Mutations in a minibinder against Ala-tRNA(Pro) deacylase

The starting design is a helical minibinder of 67 residues, modelled with its second and third helices against Ala-tRNA(Pro) deacylase from Chitinophaga terrae. All structures and binding changes described here come from computation, not measurement.

Target sequence: MFFVSEVKTTGPSTFNTPLQRMVYSLLEEKGVKFERVDNDPAITMENCIMIDQRLNMKTVKTLFLCNRQKTSFYLVVTTADKPFVTRDFSAALGIPRVSFAPVELLNSMLGTAVGAATIFGLLLDSNNHIQLVIDNDILAEEWYGCTDGTTTSYLKLPAAWVMDELIPLTGHTPKFVKL

Starting design: MTEEERAALRLQRAREMLAEFDPDDYEDDEDLVADAADELMDKYQIKFLDYQNVAEDLRAAVREARR

Predicted starting complex, target first:
């Protein structure tokens, strides 16, 4: 049985990664009202549905892509219920074909692991090498659901805070597209 | 299913999917990987959290096929 904890309003007592520590340090510093759960590693869509139900939110899909030469990088945020096709994404932005970035770059550039990509990883992209791309359908939601940089804890955040405060703090200018 | 069993199944599926493509239709292996990944994730309804592992398995399968 997939485990999801009760809802919590405080950060964890220990951190597994530097990014996870940064996430909660930032949330505390900015006085952000958040909810979270601890969970077994979330691997399937059913796991994500159980997390979404516990937090009463919709977890976003966060994807890390790059071009063939690995000189252009994209962090894409879209709704979990929509299929994502790399060819269609490239066409929508009018860019050369992209593919999923190598795992080692997810670790080195975004401070996280497979299955745990999160918008908070942009805090580590101080040179603005990654283009944030946000699906317009994300803007309809009051709450923003994402990982804390691990596969074992998920956050419920005010969507307005993510859009108006977090993204500018990362130094990134998002592109908005319909996916 | 253990992590090892999941990884083995994932790699098996990548090899099978790659067999449905003609590598000679592609100038760049990354385009082949991207097309195969799109198709594989659709076929098996793979959760997008695992997409980078899918792509890595396909890259490995392409290297095997090119040997």
């Amino acid at each position: 049985m997939f485990f999801v904890s009760e809802v919590k309003t405080t950060g964890p007592s220990t951190f597994n990664t530097p990014l996870q520590r940064m996430v909660y340090s930032l949330l505390e510093e900015k006085g952000v009202k958040f909810e979270r759960v601890d969970n077994d590693p979330a691997i399937t869509m059913e796991n994500c549905i159980m997390i979404d139900q516990r937090l009463n939110m919709k977890t976003v899909k966060t994807l890390f892509l790059c071009n063939r030469q690995k000189t252009s990088f994209y962090l894409v945020v879209t709704t979990a219920d929509k299929p994502f096709v790399t060819r269609d994404f490239s066409a929508a932005l009018g860019i050369p074909r992209v593919s999923f970035a190598p795992v080692e770059l997810l670790n080195s550039m975004l401070g996280t692991a497979v299955g745990a990509a999160t918008i908070f990883g942009l805090l580590l992209d101080s040179n603005n090498h990654i283009q944030l791309v946000i699906d317009n359908d994300i803007l309809a939601e009051e709450w923003y659901g994402c990982t804390d940089g691990t596969t074992t804890s998920y956050l419920k955040l005010p969507a307005a805070w993510v859009m108006d405060e977090l993204i500018p703090l990362t130094g990134h200018t998002p592109k908005f597209v319909k996916l | 299913m253990t992590e090892e069993e999941r990884a083995a199944l994932r790699l098996q599926r990548a090899r099978e999917m790659l067999a449905e493509f003609d590598p000679d239709d592609y100038e760049d292996d990354e385009d082949l990987v991207a097309d195969a990944a799109d198709e594989l994730m659709d076929k098996y309804q793979i959760k997008f959290l695992d997409y980078q592992n899918v792509a890595e398995d396909l890259r490995a399968a392409v290297r095997e096929a090119r040997r």

Acidic residues in and just before the binder's helix 2 face the target's Arg68, Arg87 and Arg97. Helix 3 lies across a target strand that includes Leu63, and both helices touch target Phe100. The loop between them meets the target around Thr44.

1. Should Asp31→Trp be made, recognition of the target is predicted to deteriorate. In helix 2, Asp31 forms a salt bridge with target Arg68. The indole lies against the target's Arg68, Arg97 and Val98, but this neutral contact apparently cannot replace the charge pair. The starting design remains the running best.

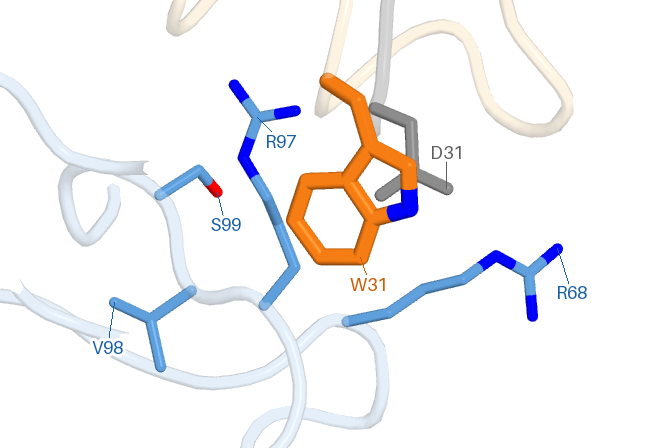
Asp31→Trp beside target Arg68, Arg97, Val98 and Ser99, with the old side chain gray, the new one orange and target residues blue. Here and below, any dashes link polar atoms that lie close in one sampled model; some don't hold up in repeat predictions, and the text doesn't count them.

2. Checked in silico, Asp35→Arg looks like a major downgrade and is dropped. Asp35, a turn further along helix 2, pairs with the target's Arg87 and Arg97. The mutant cannot be placed reliably on the target, so its contacts are unknown. Repulsion between the new positive charge and those arginines is a likely cause.

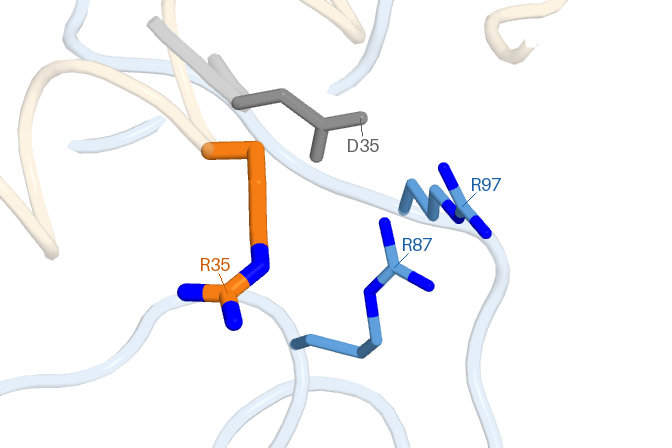
Asp35→Arg with target Arg87 and Arg97.

3. Ala61→Leu appears, in the model, to improve binding, and the mutant becomes the running best. Neither side chain at this helix 3 position keeps in contact with the target, and the binder's Lys47 loses its contact with target Cys48. The contacts do not explain the gain. Leucine might help the binder's own core, but that is conjecture.

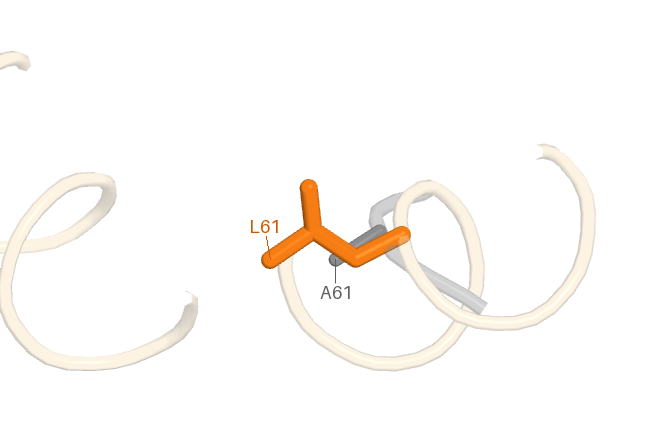
Ala61→Leu, with no target residue near enough to draw.

4. The model suggests that Tyr51→Phe leaves affinity lower than before, so tyrosine stays. Tyr51, in helix 3, rests against target Leu63 and Phe100 and hydrogen-bonds to the backbone of target Thr62 and Phe64. Phenylalanine keeps the ring contacts and adds target Lys61, but has no hydroxyl to bond with, which plausibly accounts for the decline. Hydrogen bonds from binder Leu49 to target Gly115 and from binder Arg59 to target Ser99 also disappear.

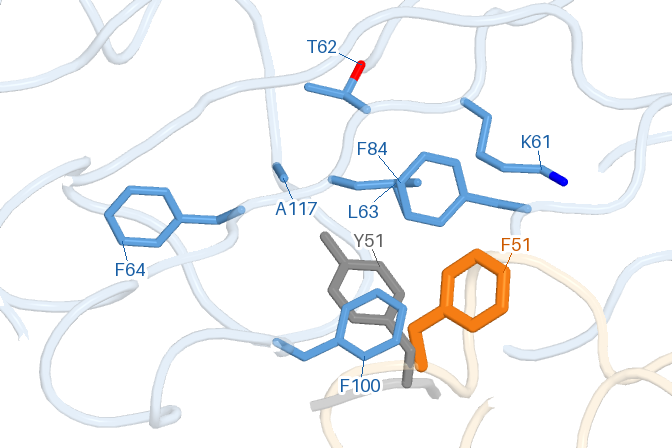
Tyr51→Phe among target residues including Thr62, Leu63, Phe64 and Phe100.

5. Asp35→Glu is predicted to bind more weakly than the running best and is discarded. The salt bridges to target Arg87 and Arg97 survive. However, binder Ala37 leaves target Phe100, and binder Leu49 and Tyr51 lose hydrogen bonds to the backbone of target Gly115 and Thr62, respectively. Accommodating the longer acid may shift the binder, at a cost that a new contact between its Ala34 and target Arg97 does not repay.

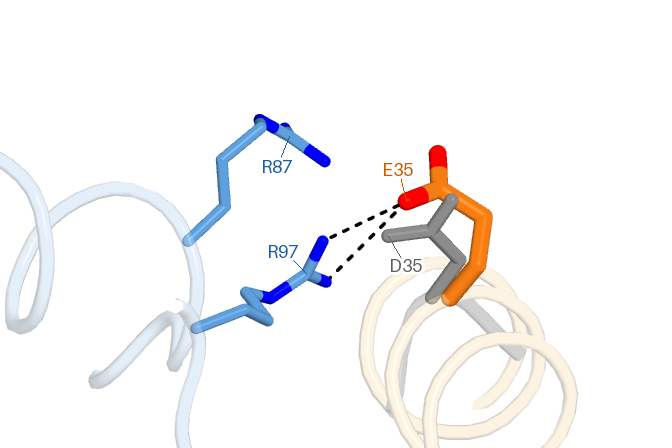
Asp35→Glu with target Arg87 and Arg97.

6. With Gln12→Arg, recognition of the target is expected to continue essentially unaltered. This helix 1 position has no lasting target contact with either side chain, so the added charge presumably has little to act on. The mutation is not carried forward.

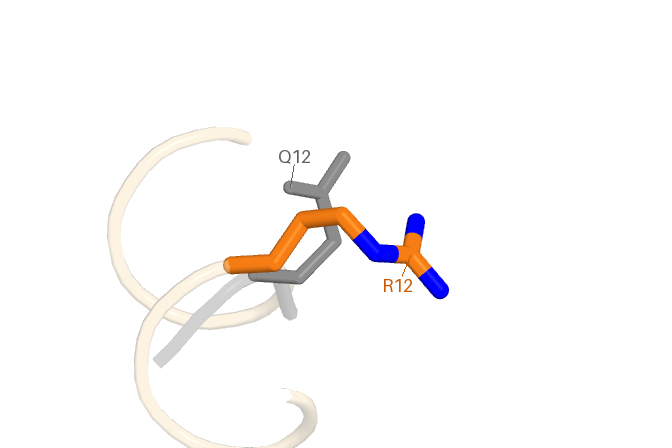
Gln12→Arg, with no target residue within drawing range.

7. Lys47→Asp looks like an upgrade in silico and joins Leu61 in the running best. Before the mutation, this residue in the loop between helices 2 and 3 touches only target Met45. Aspartate contacts both Thr44 and Met45 and hydrogen-bonds to the Met45 backbone. Binder Phe48 also reaches target Leu63, although binder Leu49 loses its backbone bond to target Gly115. A short carboxylate is a good acceptor for backbone amides and may seat the loop better.

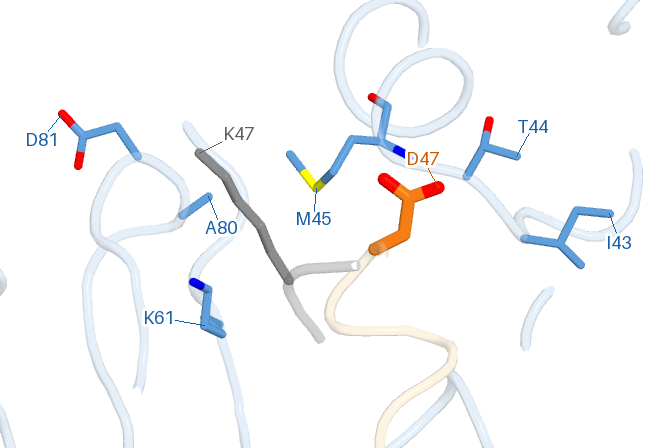
Lys47→Asp near target Ile43, Thr44, Met45 and Lys61.

8. Tyr51→Phe, now in the design carrying Asp47 and Leu61, appears to have little effect on modelled binding and is not adopted. Here Tyr51 already lacks its hydrogen bonds to the target backbone, and either ring sits against target Leu63 and Phe100. The contrast with mutant 4 suggests that the hydroxyl matters only when it has a bonding partner.

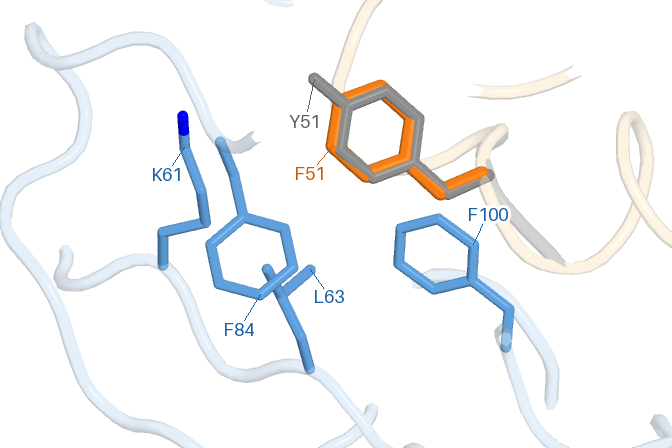
Tyr51→Phe with target Lys61, Leu63, Phe84 and Phe100.

9. The model suggests that Asp35→Tyr lowers affinity, and aspartate is retained. Tyrosine touches and hydrogen-bonds to target Arg97, but the salt bridges to Arg87 and Arg97 are gone. Binder Asp31 also lets go of target Arg68, which pairs instead with binder Glu27 and Asp28. Taken with mutants 2 and 5, this implies that position 35 needs both a negative charge and a short reach.

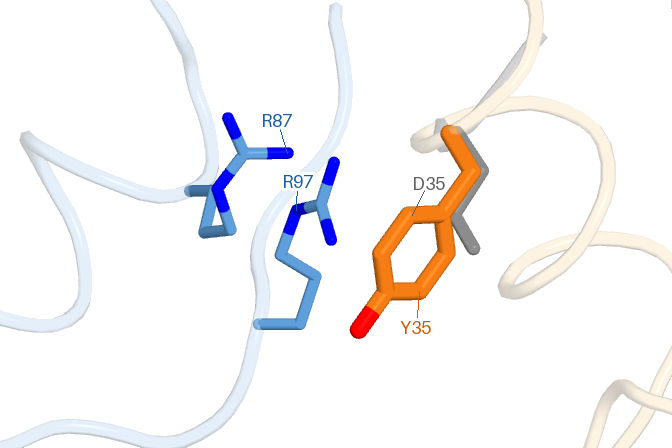
Asp35→Tyr with target Arg87 and Arg97.

10. Against the running best, Asp31→Gln is computed to be weaker and is set aside. The neutral amide gives up the salt bridge to target Arg68 and only grazes Arg97. Binder Asp28 picks up Arg68, but the binder's Arg6, Leu49 and Asn53 lose contact with target Ile43, Cys48 and Val114, respectively. As with tryptophan, the missing charge is the simplest explanation.

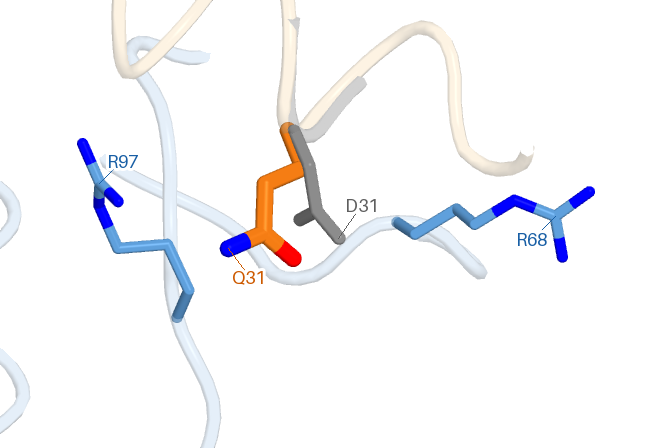
Asp31→Gln with target Arg68 and Arg97.

11. Should Arg59→Tyr be made, predicted recognition will deteriorate sharply, so arginine is kept. From helix 3, Arg59 hydrogen-bonds to target Ser99 and the Phe100 backbone, despite the like charge of target Lys70 nearby. Tyrosine makes no stable target contact, and binder Glu30 loses its own bond to Ser99. The long, flexible hydrogen-bond donor seems to hold together a polar network that the ring cannot.

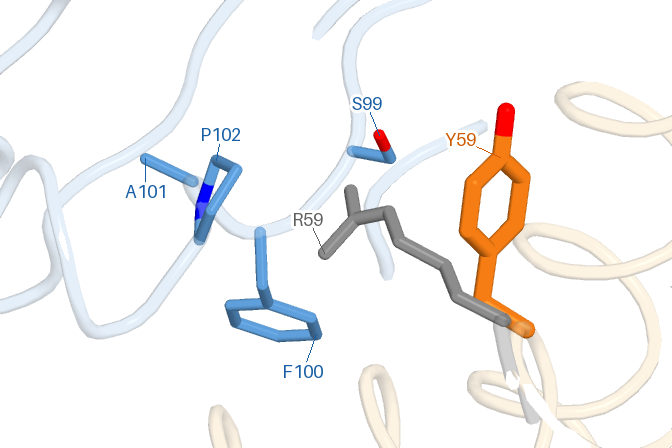
Arg59→Tyr beside target Ser99, Phe100, Ala101 and Pro102.

12. Checked computationally, Glu30→Asp looks like a large downgrade and is rejected. Glu30, early in helix 2, lies against target Arg68, pairs with Lys70 and hydrogen-bonds to Ser99. Aspartate retains only the Arg68 contact, and binder Asp31 loses its salt bridge to that arginine, which binder Asp28 takes up. The charge is unchanged, so the side chain is probably just too short to reach its partners.

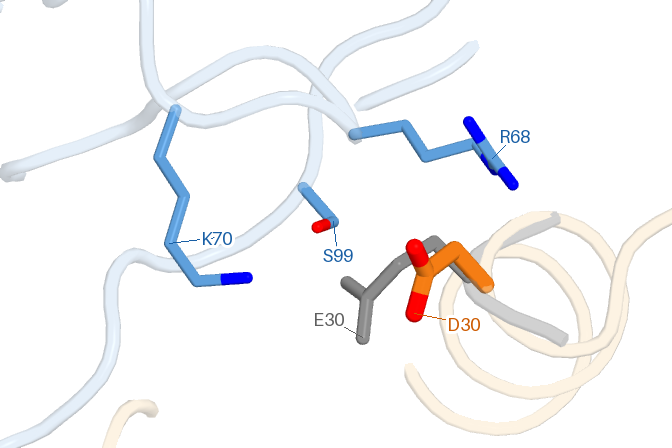
Glu30→Asp with target Arg68, Lys70 and Ser99.

13. Met41→Ile appears to improve predicted binding and enters the running best. Both side chains at this helix 2 position lean on target Phe100, so the contacts offer no clear explanation. The more rigid, branched isoleucine may fit the ring more snugly or give up less flexibility on binding.

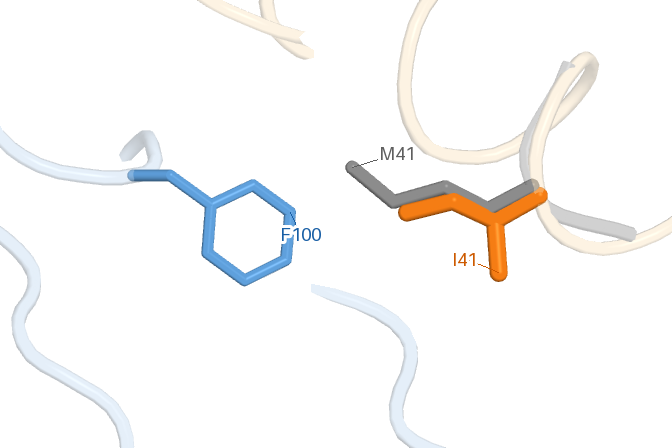
Met41→Ile against target Phe100.

14. The model suggests that Ala37→Leu leaves affinity reduced, and alanine stays. Leucine still touches target Phe100 from helix 2, but binder Ile41, a turn away, no longer does. Binder Gln52 trades its hydrogen bond to the backbone of target Phe64 for contact with Phe100, and binder Ala34 leaves target Ser99. The extra bulk probably crowds a surface that is already filled.

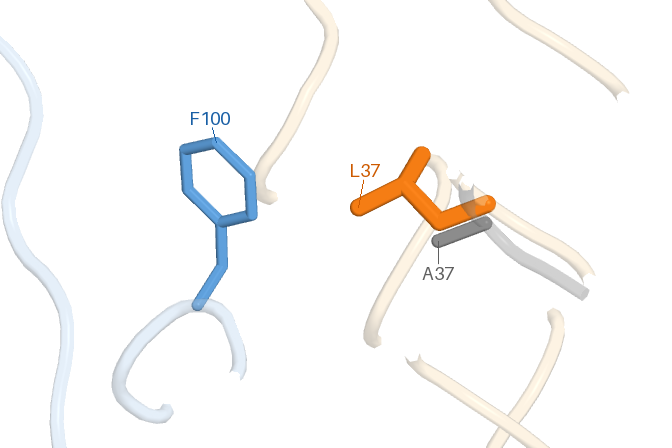
Ala37→Leu against target Phe100.

15. Asp38→Glu compares as weaker than the running best in the model and is not kept. Asp38, in helix 2, nestles against target Val85 and Thr86, hydrogen-bonds to the Thr86 side chain and the backbone of Thr86 and Arg87, and pairs with Arg97. Glutamate keeps the Val85 contact and pairs with Arg87 instead, losing those hydrogen bonds. The extra methylene likely carries the carboxylate out of a closely fitted site.

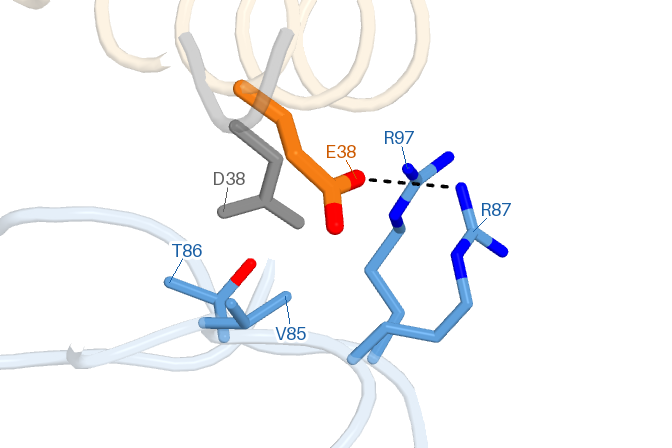
Asp38→Glu with target Val85, Thr86, Arg87 and Arg97.

16. Should Tyr51→Trp be made, predicted recognition will stay about the same, so it is not taken up. The indole keeps target Leu63 and Phe100 and extends to Lys61 and Phe84, while binder Phe48 loses its contact with Leu63. The gains and the loss may roughly cancel.

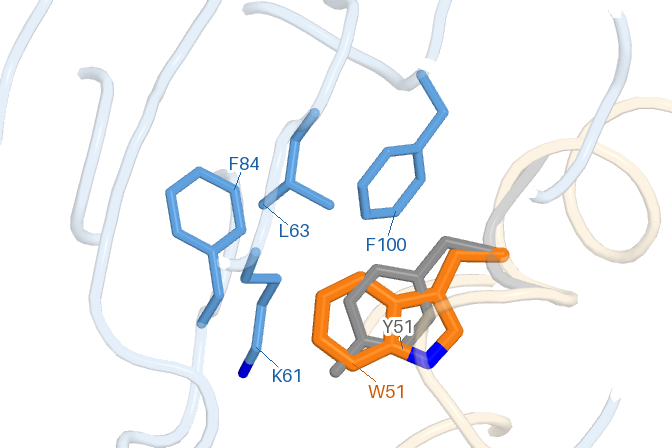
Tyr51→Trp with target Lys61, Leu63, Phe84 and Phe100.

The best design overall is mutant 13, which carries Met41→Ile + Lys47→Asp + Ala61→Leu. It is predicted to bind far better than the starting design, and its interface is modelled with confidence.

Final design: MTEEERAALRLQRAREMLAEFDPDDYEDDEDLVADAADELIDKYQIDFLDYQNVAEDLRALVREARR

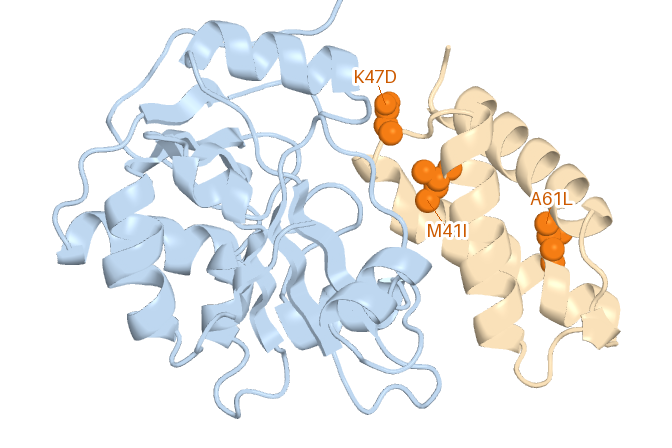
The final complex, with the target pale blue, the binder pale orange and side chains that differ from the start shown as orange spheres.

For this target, the predictions favor acids of the right length along the binder's helix 2. Glutamate suits position 30, where it reaches target Ser99. Aspartate suits position 31, opposite target Arg68, and positions 35 and 38, by target Thr86, Arg87 and Arg97. Neutral replacements at 31 or 35, a positive charge at 35, and exchanges between Asp and Glu at 30, 35 or 38 are all disfavored.

Around target Phe100 and Leu63, the predictions favor close-fitting hydrophobic contact, with a small alanine at binder position 37, isoleucine at 41 and an aromatic ring at 51. Tyrosine is the safer choice at 51 wherever its hydroxyl can reach the target backbone. They also favor binder Asp47 and Arg59 for hydrogen bonds to the backbone of target Met45 and Phe100, respectively, and binder Leu61 despite its lack of steady target contact. Extra bulk at 37 and tyrosine at 59 are best avoided.